The surface that the binder covered on its target, a heavy metal transporter from an Actinomycetes bacterium (possibly a single domain of it), consisted of the exposed edge of a β-strand and the face of the helix beside it. The binder was a miniprotein of 81 residues. All structures and outcomes described here were computed, and none was measured in an experiment.

Target sequence: MNTTTSFAIIGMTCGHCVSVVTRALTDLPGFVSVDVELVPGGPSPITLISQEPVASADFAKLIETLIDQEGYEVAWS

Starting design: MEYRMYPFKKDKLSEDEMEKIKEIVINLSAEEAERIIEENLGLKVKILEVKVTSDDFTSYLYYIKDENGRILLMIEVTEPN

Computed backbone of the complex, before any changes:
Amino acid sequence: MNTTTSFAIIGMTCGHCVSVVTRALTDLPGFVSVDVELVPGGPSPITLISQEPVASADFAKLIETLIDQEGYEVAWS
Amino acid sequence: MEYRMYPFKKDKLSEDEMEKIKEIVINLSAEEAERIIEENLGLKVKILEVKVTSDDFTSYLYYIKDENGRILLMIEVTEPN
Repeated sequence: MNTTTSFAIIGMTCGHCVSVVTRALTDLPGFVSVDVELVPGGPSPITLISQEPVASADFAKLIETLIDQEGYEVAWS
Repeated sequence: MEYRMYPFKKDKLSEDEMEKIKEIVINLSAEEAERIIEENLGLKVKILEVKVTSDDFTSYLYYIKDENGRILLMIEVTEPN
């Protein structure tokens, strides 16, 4: 069963930035796909689809860790 | 429509293999492409999809990973909006 996780990433400005971030996201357990609406300089909405969610808090922490490692910030709704 | 390929592992895939994978991936669903790649090239792969939308372009990124989760190849397809 697929789970949808929605959040935003702050600070992405170009396609290269997005590719670095999304490549990191493909390492998430159960990753299926991700849709990014790039808003340069602002919050860019992310819709992540994954197959097998770990506990929600652990998954969110992992997302934050991956994004923080690339120099960007996650904004939760 | 513009296509780019980014090999991630030196000498894992020949140029001919990469071109065949690109044609398969851009024309089929991920599940179908995985099957055809295994049948035709003998490679067990997982294909992960990324869509990036901006004001000027839409880009589709396909990450082709091996059985160990390592990226063999990334294919980028960019369309102007």

The binder's second strand paired with the target's edge strand, with backbone hydrogen bonds running from binder E49, K51 and T53 to target V34, V36 and L38. The intervening side chains pointed toward the target helix: binder L48 lay against target T26 and F31, V50 against target T22 and V34, and V52 against target V18. Just beyond the strand, binder S54 touched target L38.

On the helix itself, target R23 was flanked by binder F8, Y63 and I71, with Y63 also reaching target T26. Binder K65 hydrogen-bonded to that threonine and formed a salt bridge with target D27. Each variant was made from the best design so far, called the working design, and all mutations were in the binder.

The variant L48I+E49Y+V52W came out behind the starting design in the prediction. It altered the side chains that met target T26, F31 and V18, along with a residue whose backbone paired with target V34. No reliable binding pose emerged. Tryptophan may have been too large for the valine's place, but the three effects could not be separated.

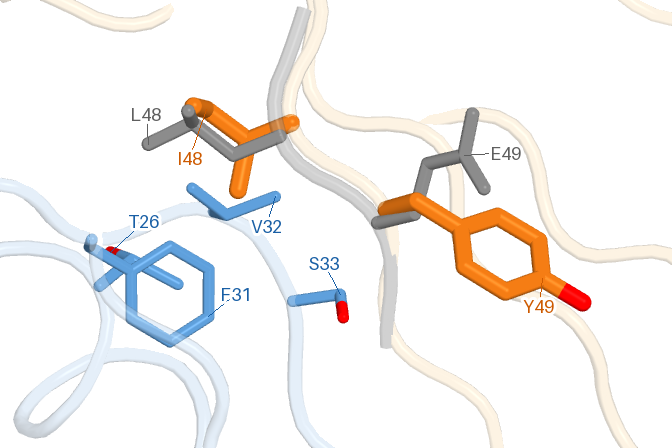
E49Y and L48I are shown near target T26, F31, V32 and S33, with old side chains in gray, new ones in orange and target residues in blue. Only one of the repeated predictions is pictured each time, with dashes for its possible hydrogen bonds; a bond that most other predictions lack is treated as absent in the text.

With L61N+Y63K, the modelled interface deteriorated sharply. Binder L61 had only grazed target T22, while Y63 had rested on target R23 and T26, and the variant could not be placed with confidence. Exchanging an aromatic ring for a positive charge next to an arginine was a plausible cause, though the loss of leucine may also have mattered.

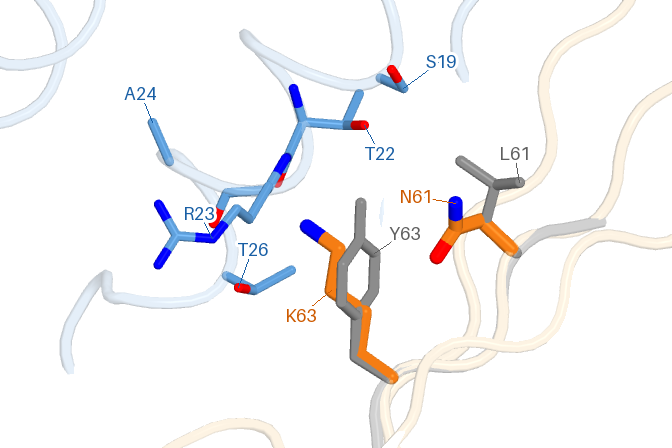
Y63K and L61N are overlaid on the earlier design's pose, beside target S19, T22, R23 and T26.

T53R+F57Y came out ahead in the prediction. Arginine kept the threonine's backbone bonds to target V36 and L38, added a salt bridge to target D35 and lay against target E37. A long, positive side chain seemed well suited to this acidic face of the strand. Position 57 made no lasting contact before or after, although its contribution was not tested separately. Both mutations entered the working design.

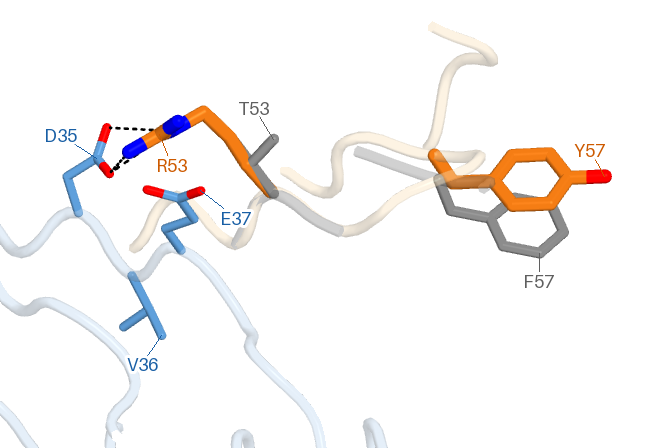
T53R and F57Y are shown with target D35, V36 and E37.

K51E+K65Y fell far behind this new working design in the prediction. Each lysine had formed a salt bridge, K51 with target D35 and K65 with target D27, and K65 had also bonded to target T26. The variant had no dependable pose. Repulsion between the new glutamate and target D35 was one possible reason, and the bulk of tyrosine against the helix another.

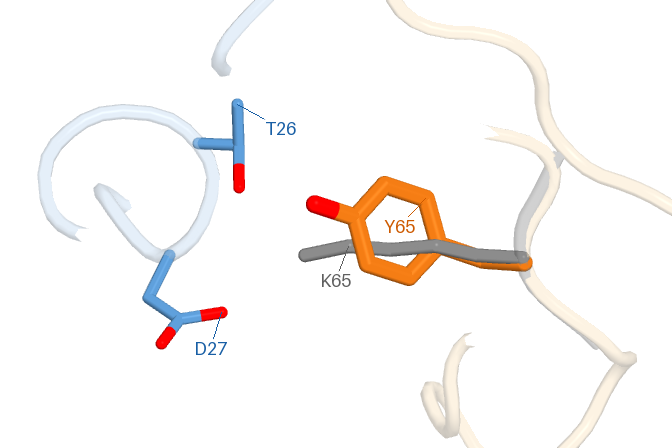
K65Y is superimposed on the earlier design's pose, next to target T26 and D27.

The modelled interface deteriorated greatly with F8L+V50Y. Binder F8 had leaned on target R23, and V50 had sat between target T22 and V34, where helix met strand. The new contacts could not be trusted, but a space that fitted valine may have had no room for a tyrosine ring.

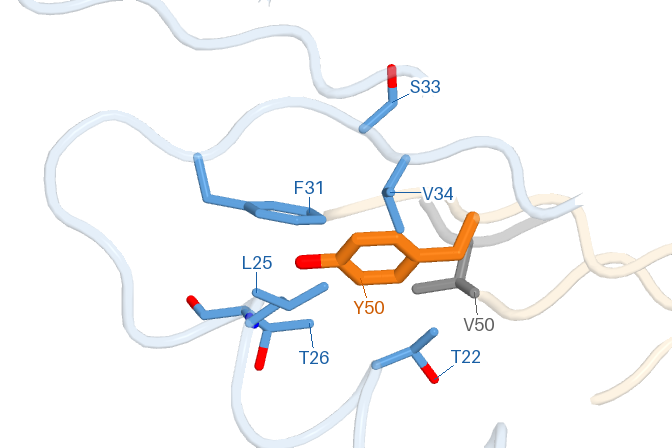
V50Y is overlaid on the earlier design's pose, among target T22, L25, T26, F31 and V34.

V50Y+R53Y also came out far behind in the prediction, without a convincing pose. It put the same ring at the position facing target T22 and V34, and removed the charge that had paired with target D35. Crowding on one face of the strand and lost attraction on the other could both have contributed.

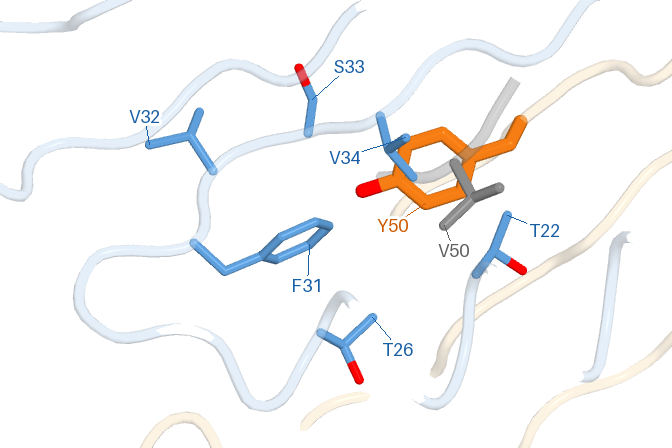
V50Y is shown with target T22, T26, F31 and V34.

For V50W+K51Y, the modelled interface deteriorated severely. An even larger ring replaced the valine beside target T22 and V34, and tyrosine could not reproduce the lysine's salt bridge to target D35. The binder's placement was again uncertain. The recurring losses with aromatics at position 50 suggested a size limit, although each had come with a second mutation.

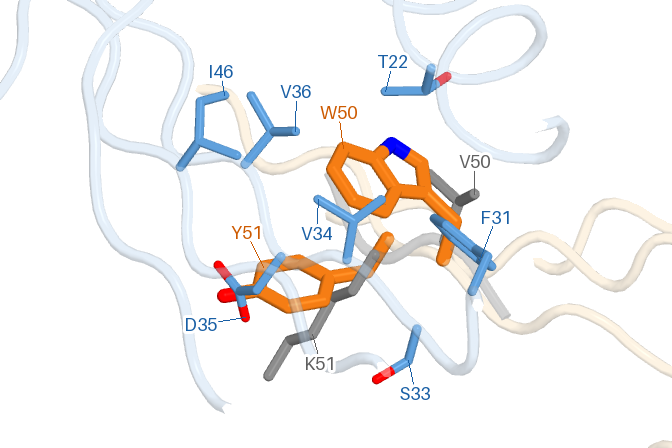
V50W and K51Y are laid over the earlier design's pose, near target T22, F31, V34, D35 and V36.

The single mutation R53V came out behind in the prediction. Valine preserved the backbone bonds to target V36 and L38 but gave up the salt bridge to target D35 and the contact with target E37. Since valine is generally well suited to β-strands, the loss pointed to the value of the arginine's side-chain interactions.

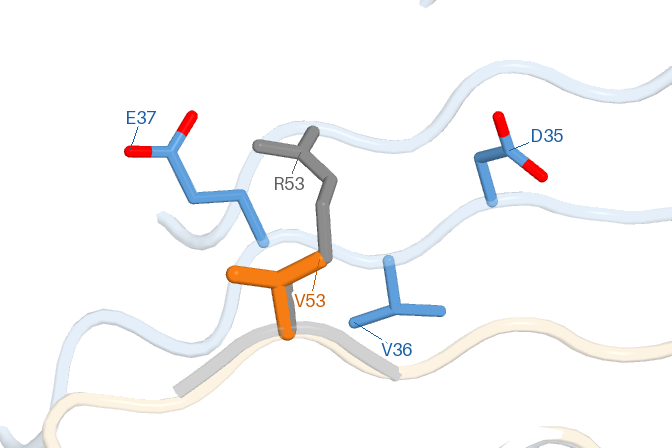
R53V is shown opposite target D35, V36 and E37.

With Y63E+I71Q, the modelled interface deteriorated. Glutamate only brushed target R23 and T26, which tyrosine had covered. Glutamine traded the isoleucine's packing for a hydrogen bond to target R23, while binder K65 lost a hydrogen bond to target T26. Polar partners might seem natural for an arginine, but its flat head and aliphatic stem also offer packing surface, and here that packing appeared to be worth more.

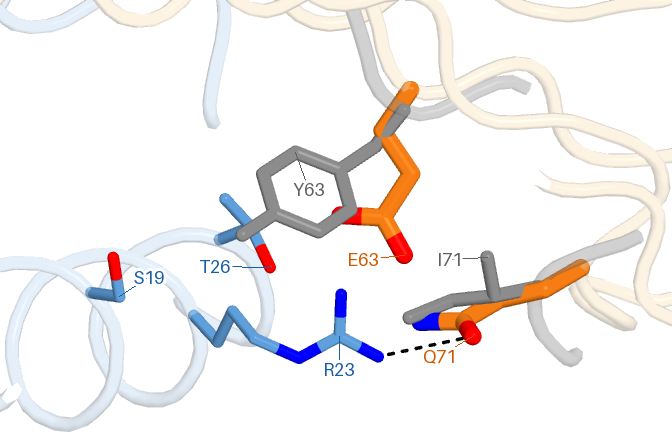
Y63E and I71Q are shown with target S19, R23 and T26.

L48R+V52Y+R53I finished far behind in the prediction. It put a charge where leucine had met target T26 and F31, enlarged the side chain facing target V18, and removed a salt bridge to target D35. With no credible pose to inspect, the loss could not be assigned to any one change.

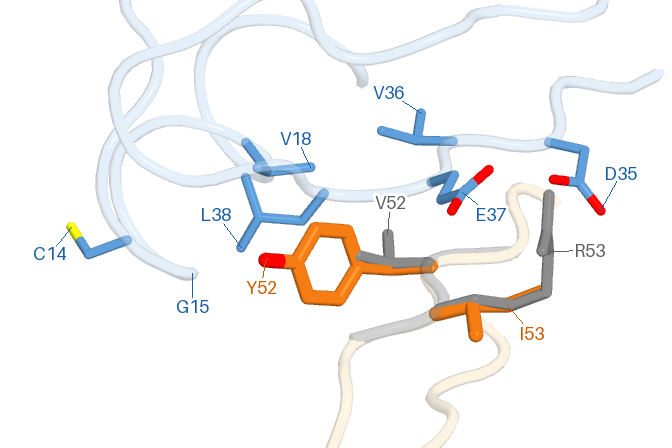
R53I and V52Y are superimposed on the earlier design's pose, near target G15, V18, D35, E37 and L38.

V52I+R53S+S54K made the modelled interface deteriorate steeply. The original residues had engaged target V18 and the strand from target D35 to L38, whereas the variant's pose was unresolved. Losing the arginine probably hurt, but the drop exceeded that for R53V, so serine's weaker strand preference or either neighboring mutation may have added to it.

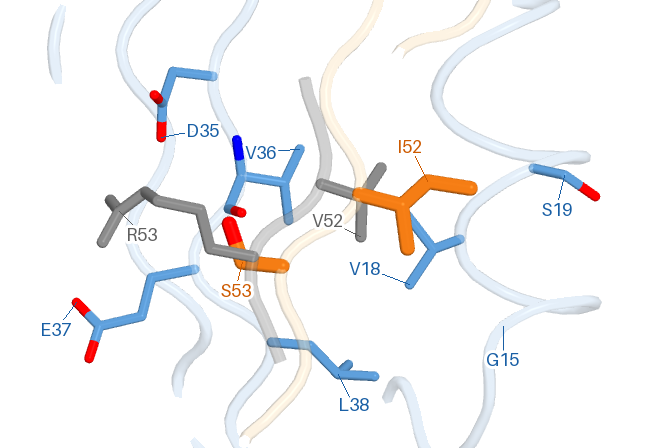
R53S and V52I are overlaid on the earlier design's pose, with target V18, S19, D35, E37 and L38.

R53H, on its own, came out behind in the prediction. Histidine maintained the backbone pairing and still reached target D35, but with a hydrogen bond in place of the salt bridge, and it did not lie against target E37. Being shorter and mostly neutral, it apparently supplied only part of what arginine had offered.

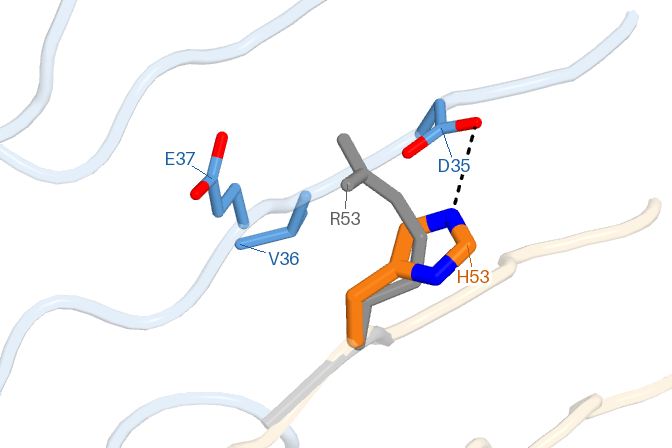
R53H is shown beside target D35, V36 and E37.

V50A+K65E came out about level in the prediction and was not kept. Alanine still touched target T22 but no longer target V34, and glutamate lost the lysine's bonds to target T26 and D27. Elsewhere, binder Y63 gained a hydrogen bond to target T22, and binder I71 lost contact with target R23. The contacts did not readily explain so neutral a result, which suggested that the K65 interactions were dispensable, at least in this combination.

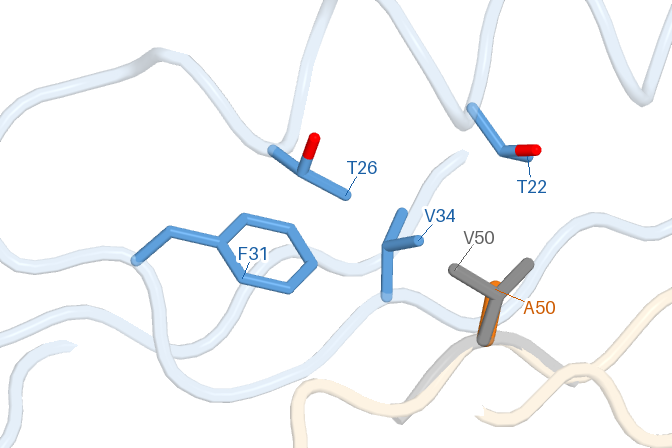
V50A is shown among target T22, T26, F31 and V34.

With K51R, the modelled interface improved. Arginine made the same contacts as lysine: backbone bonds to target V34 and V36, and both packing and a salt bridge with target D35. The gain therefore had no obvious source, although a guanidinium group can meet a carboxylate with a more favorable hydrogen-bond geometry. The mutation was carried into the working design.

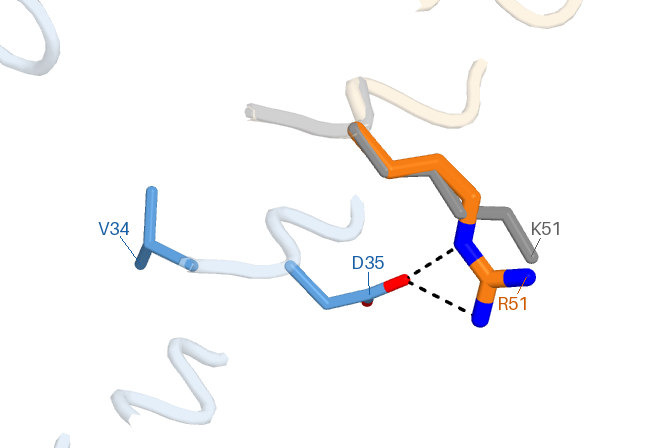
K51R is shown next to target V34 and D35.

S54A+D56E+Y63W came out ahead in the prediction. Alanine settled against target L38, with which the serine had by then lost steady contact. Tryptophan took over the tyrosine's place on target R23 and T26, binder L61 gained contact with target S19, and position 56 remained without a stable partner. A broader ring on the helix and a small nonpolar group by the leucine could both have helped. All three mutations joined the working design.

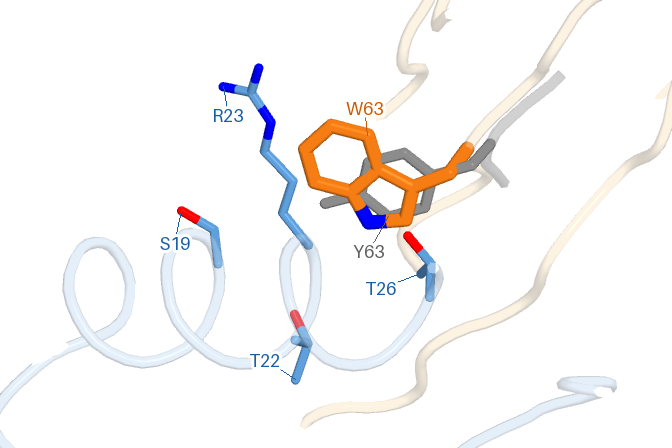
Y63W is shown against target S19, T22, R23 and T26.

Relative to that design, the modelled interface deteriorated with L48M+I71V. Methionine contacted target T26 and F31 as leucine had, while the shorter valine scarcely reached target R23. Either methionine's greater flexibility or the thinner cover over the arginine might have been responsible.

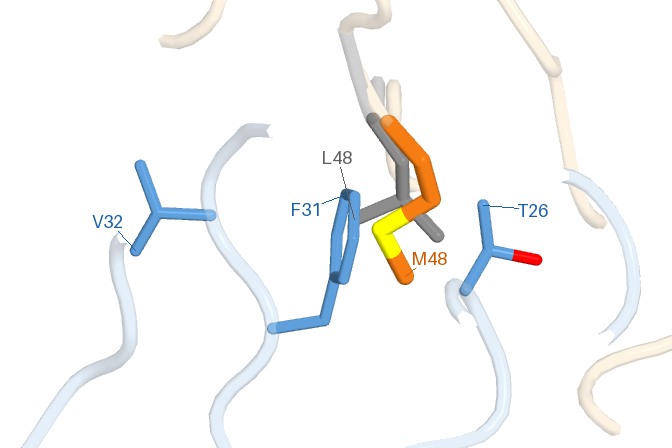
L48M is shown with target T26, F31 and V32.

K9A+L48M+I71V likewise came out behind in the prediction. Position 9 had no persistent target contact in either form, and M48 again met target T26 and F31. This time V71 stayed against target R23 and binder W63 gained contact with target S19, but binder E49 lost a backbone bond that the working design made to target V32. Lost contact at position 71 thus seemed unlikely to explain both setbacks.

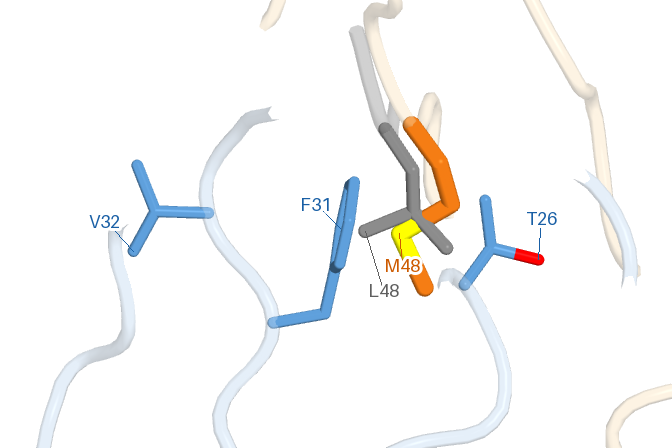
L48M in this variant is drawn beside target T26, F31 and V32.

D55K+I71V left the modelled interface essentially unchanged and was not adopted. Neither residue at position 55 engaged the target steadily, and V71 only skimmed target R23. This tolerance of valine made L48M the likelier liability in the preceding two variants, though it was never tested alone.

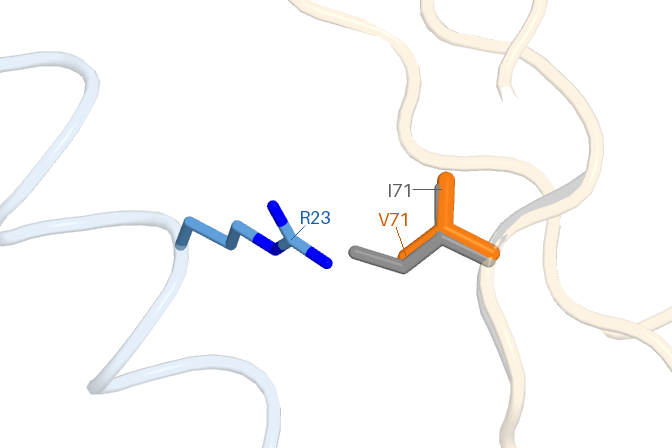
I71V is shown near target R23.

E23R came out roughly even with the working design in the prediction and was left out. This position lay in the binder's first helix and had no lasting target contact with either charge, which probably explained the indifference.

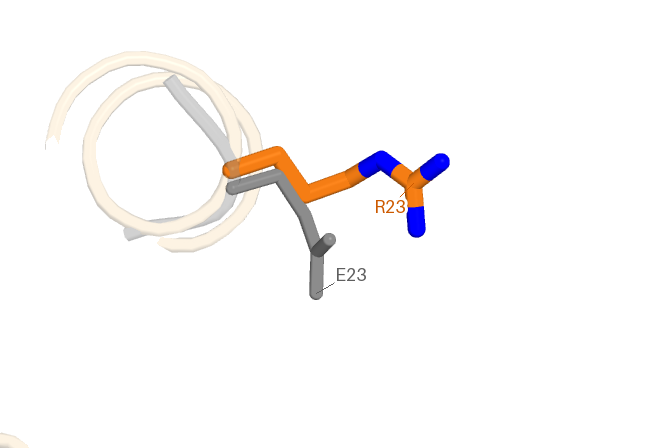
The binder's E23R mutation is shown with no target residue near enough to draw.

The best design overall was therefore the one carrying K51R+T53R+S54A+D56E+F57Y+Y63W. It came out far ahead of the starting design in the prediction, and its interface was modelled with confidence.

Final design: MEYRMYPFKKDKLSEDEMEKIKEIVINLSAEEAERIIEENLGLKVKILEVRVRADEYTSYLYWIKDENGRILLMIEVTEPN

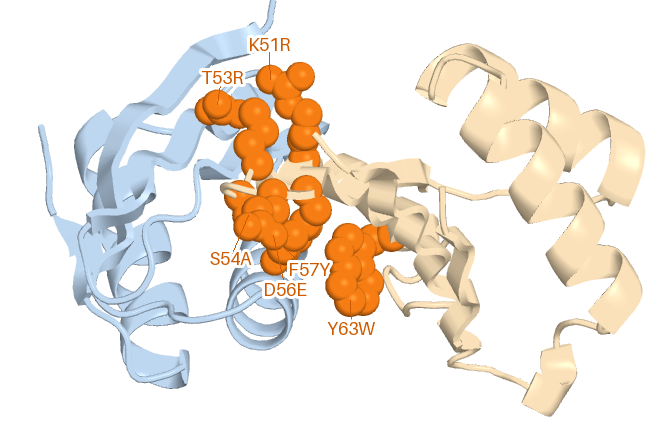
The whole final complex is shown with the target in pale blue, the binder in pale orange and the side chains that differ from the start as orange spheres.

Against this target, the predictions favored a binder strand whose positions 49, 51 and 53 paired through the backbone with target V32, V34, V36 and L38. On the acidic face of that pairing, they favored arginine at binder positions 51 and 53, both bridging to target D35. On the face toward the helix, they favored modest aliphatic side chains: L48 on target T26 and F31, V50 on target T22 and V34, and V52 on target V18. The best design also placed A54 against target L38.

Over the helix, the favored designs had an aromatic ring at binder position 63 covering target R23 and T26, supported by binder F8, L61 and I71. Binder K65 bonded to target T26 and D27 but appeared less essential. Although mostly seen in combinations, the changes the predictions disfavored were large rings at binder positions 50 and 52, replacement of L48, charged residues in place of the ring at 63, and loss of positive charge at 51 or 53.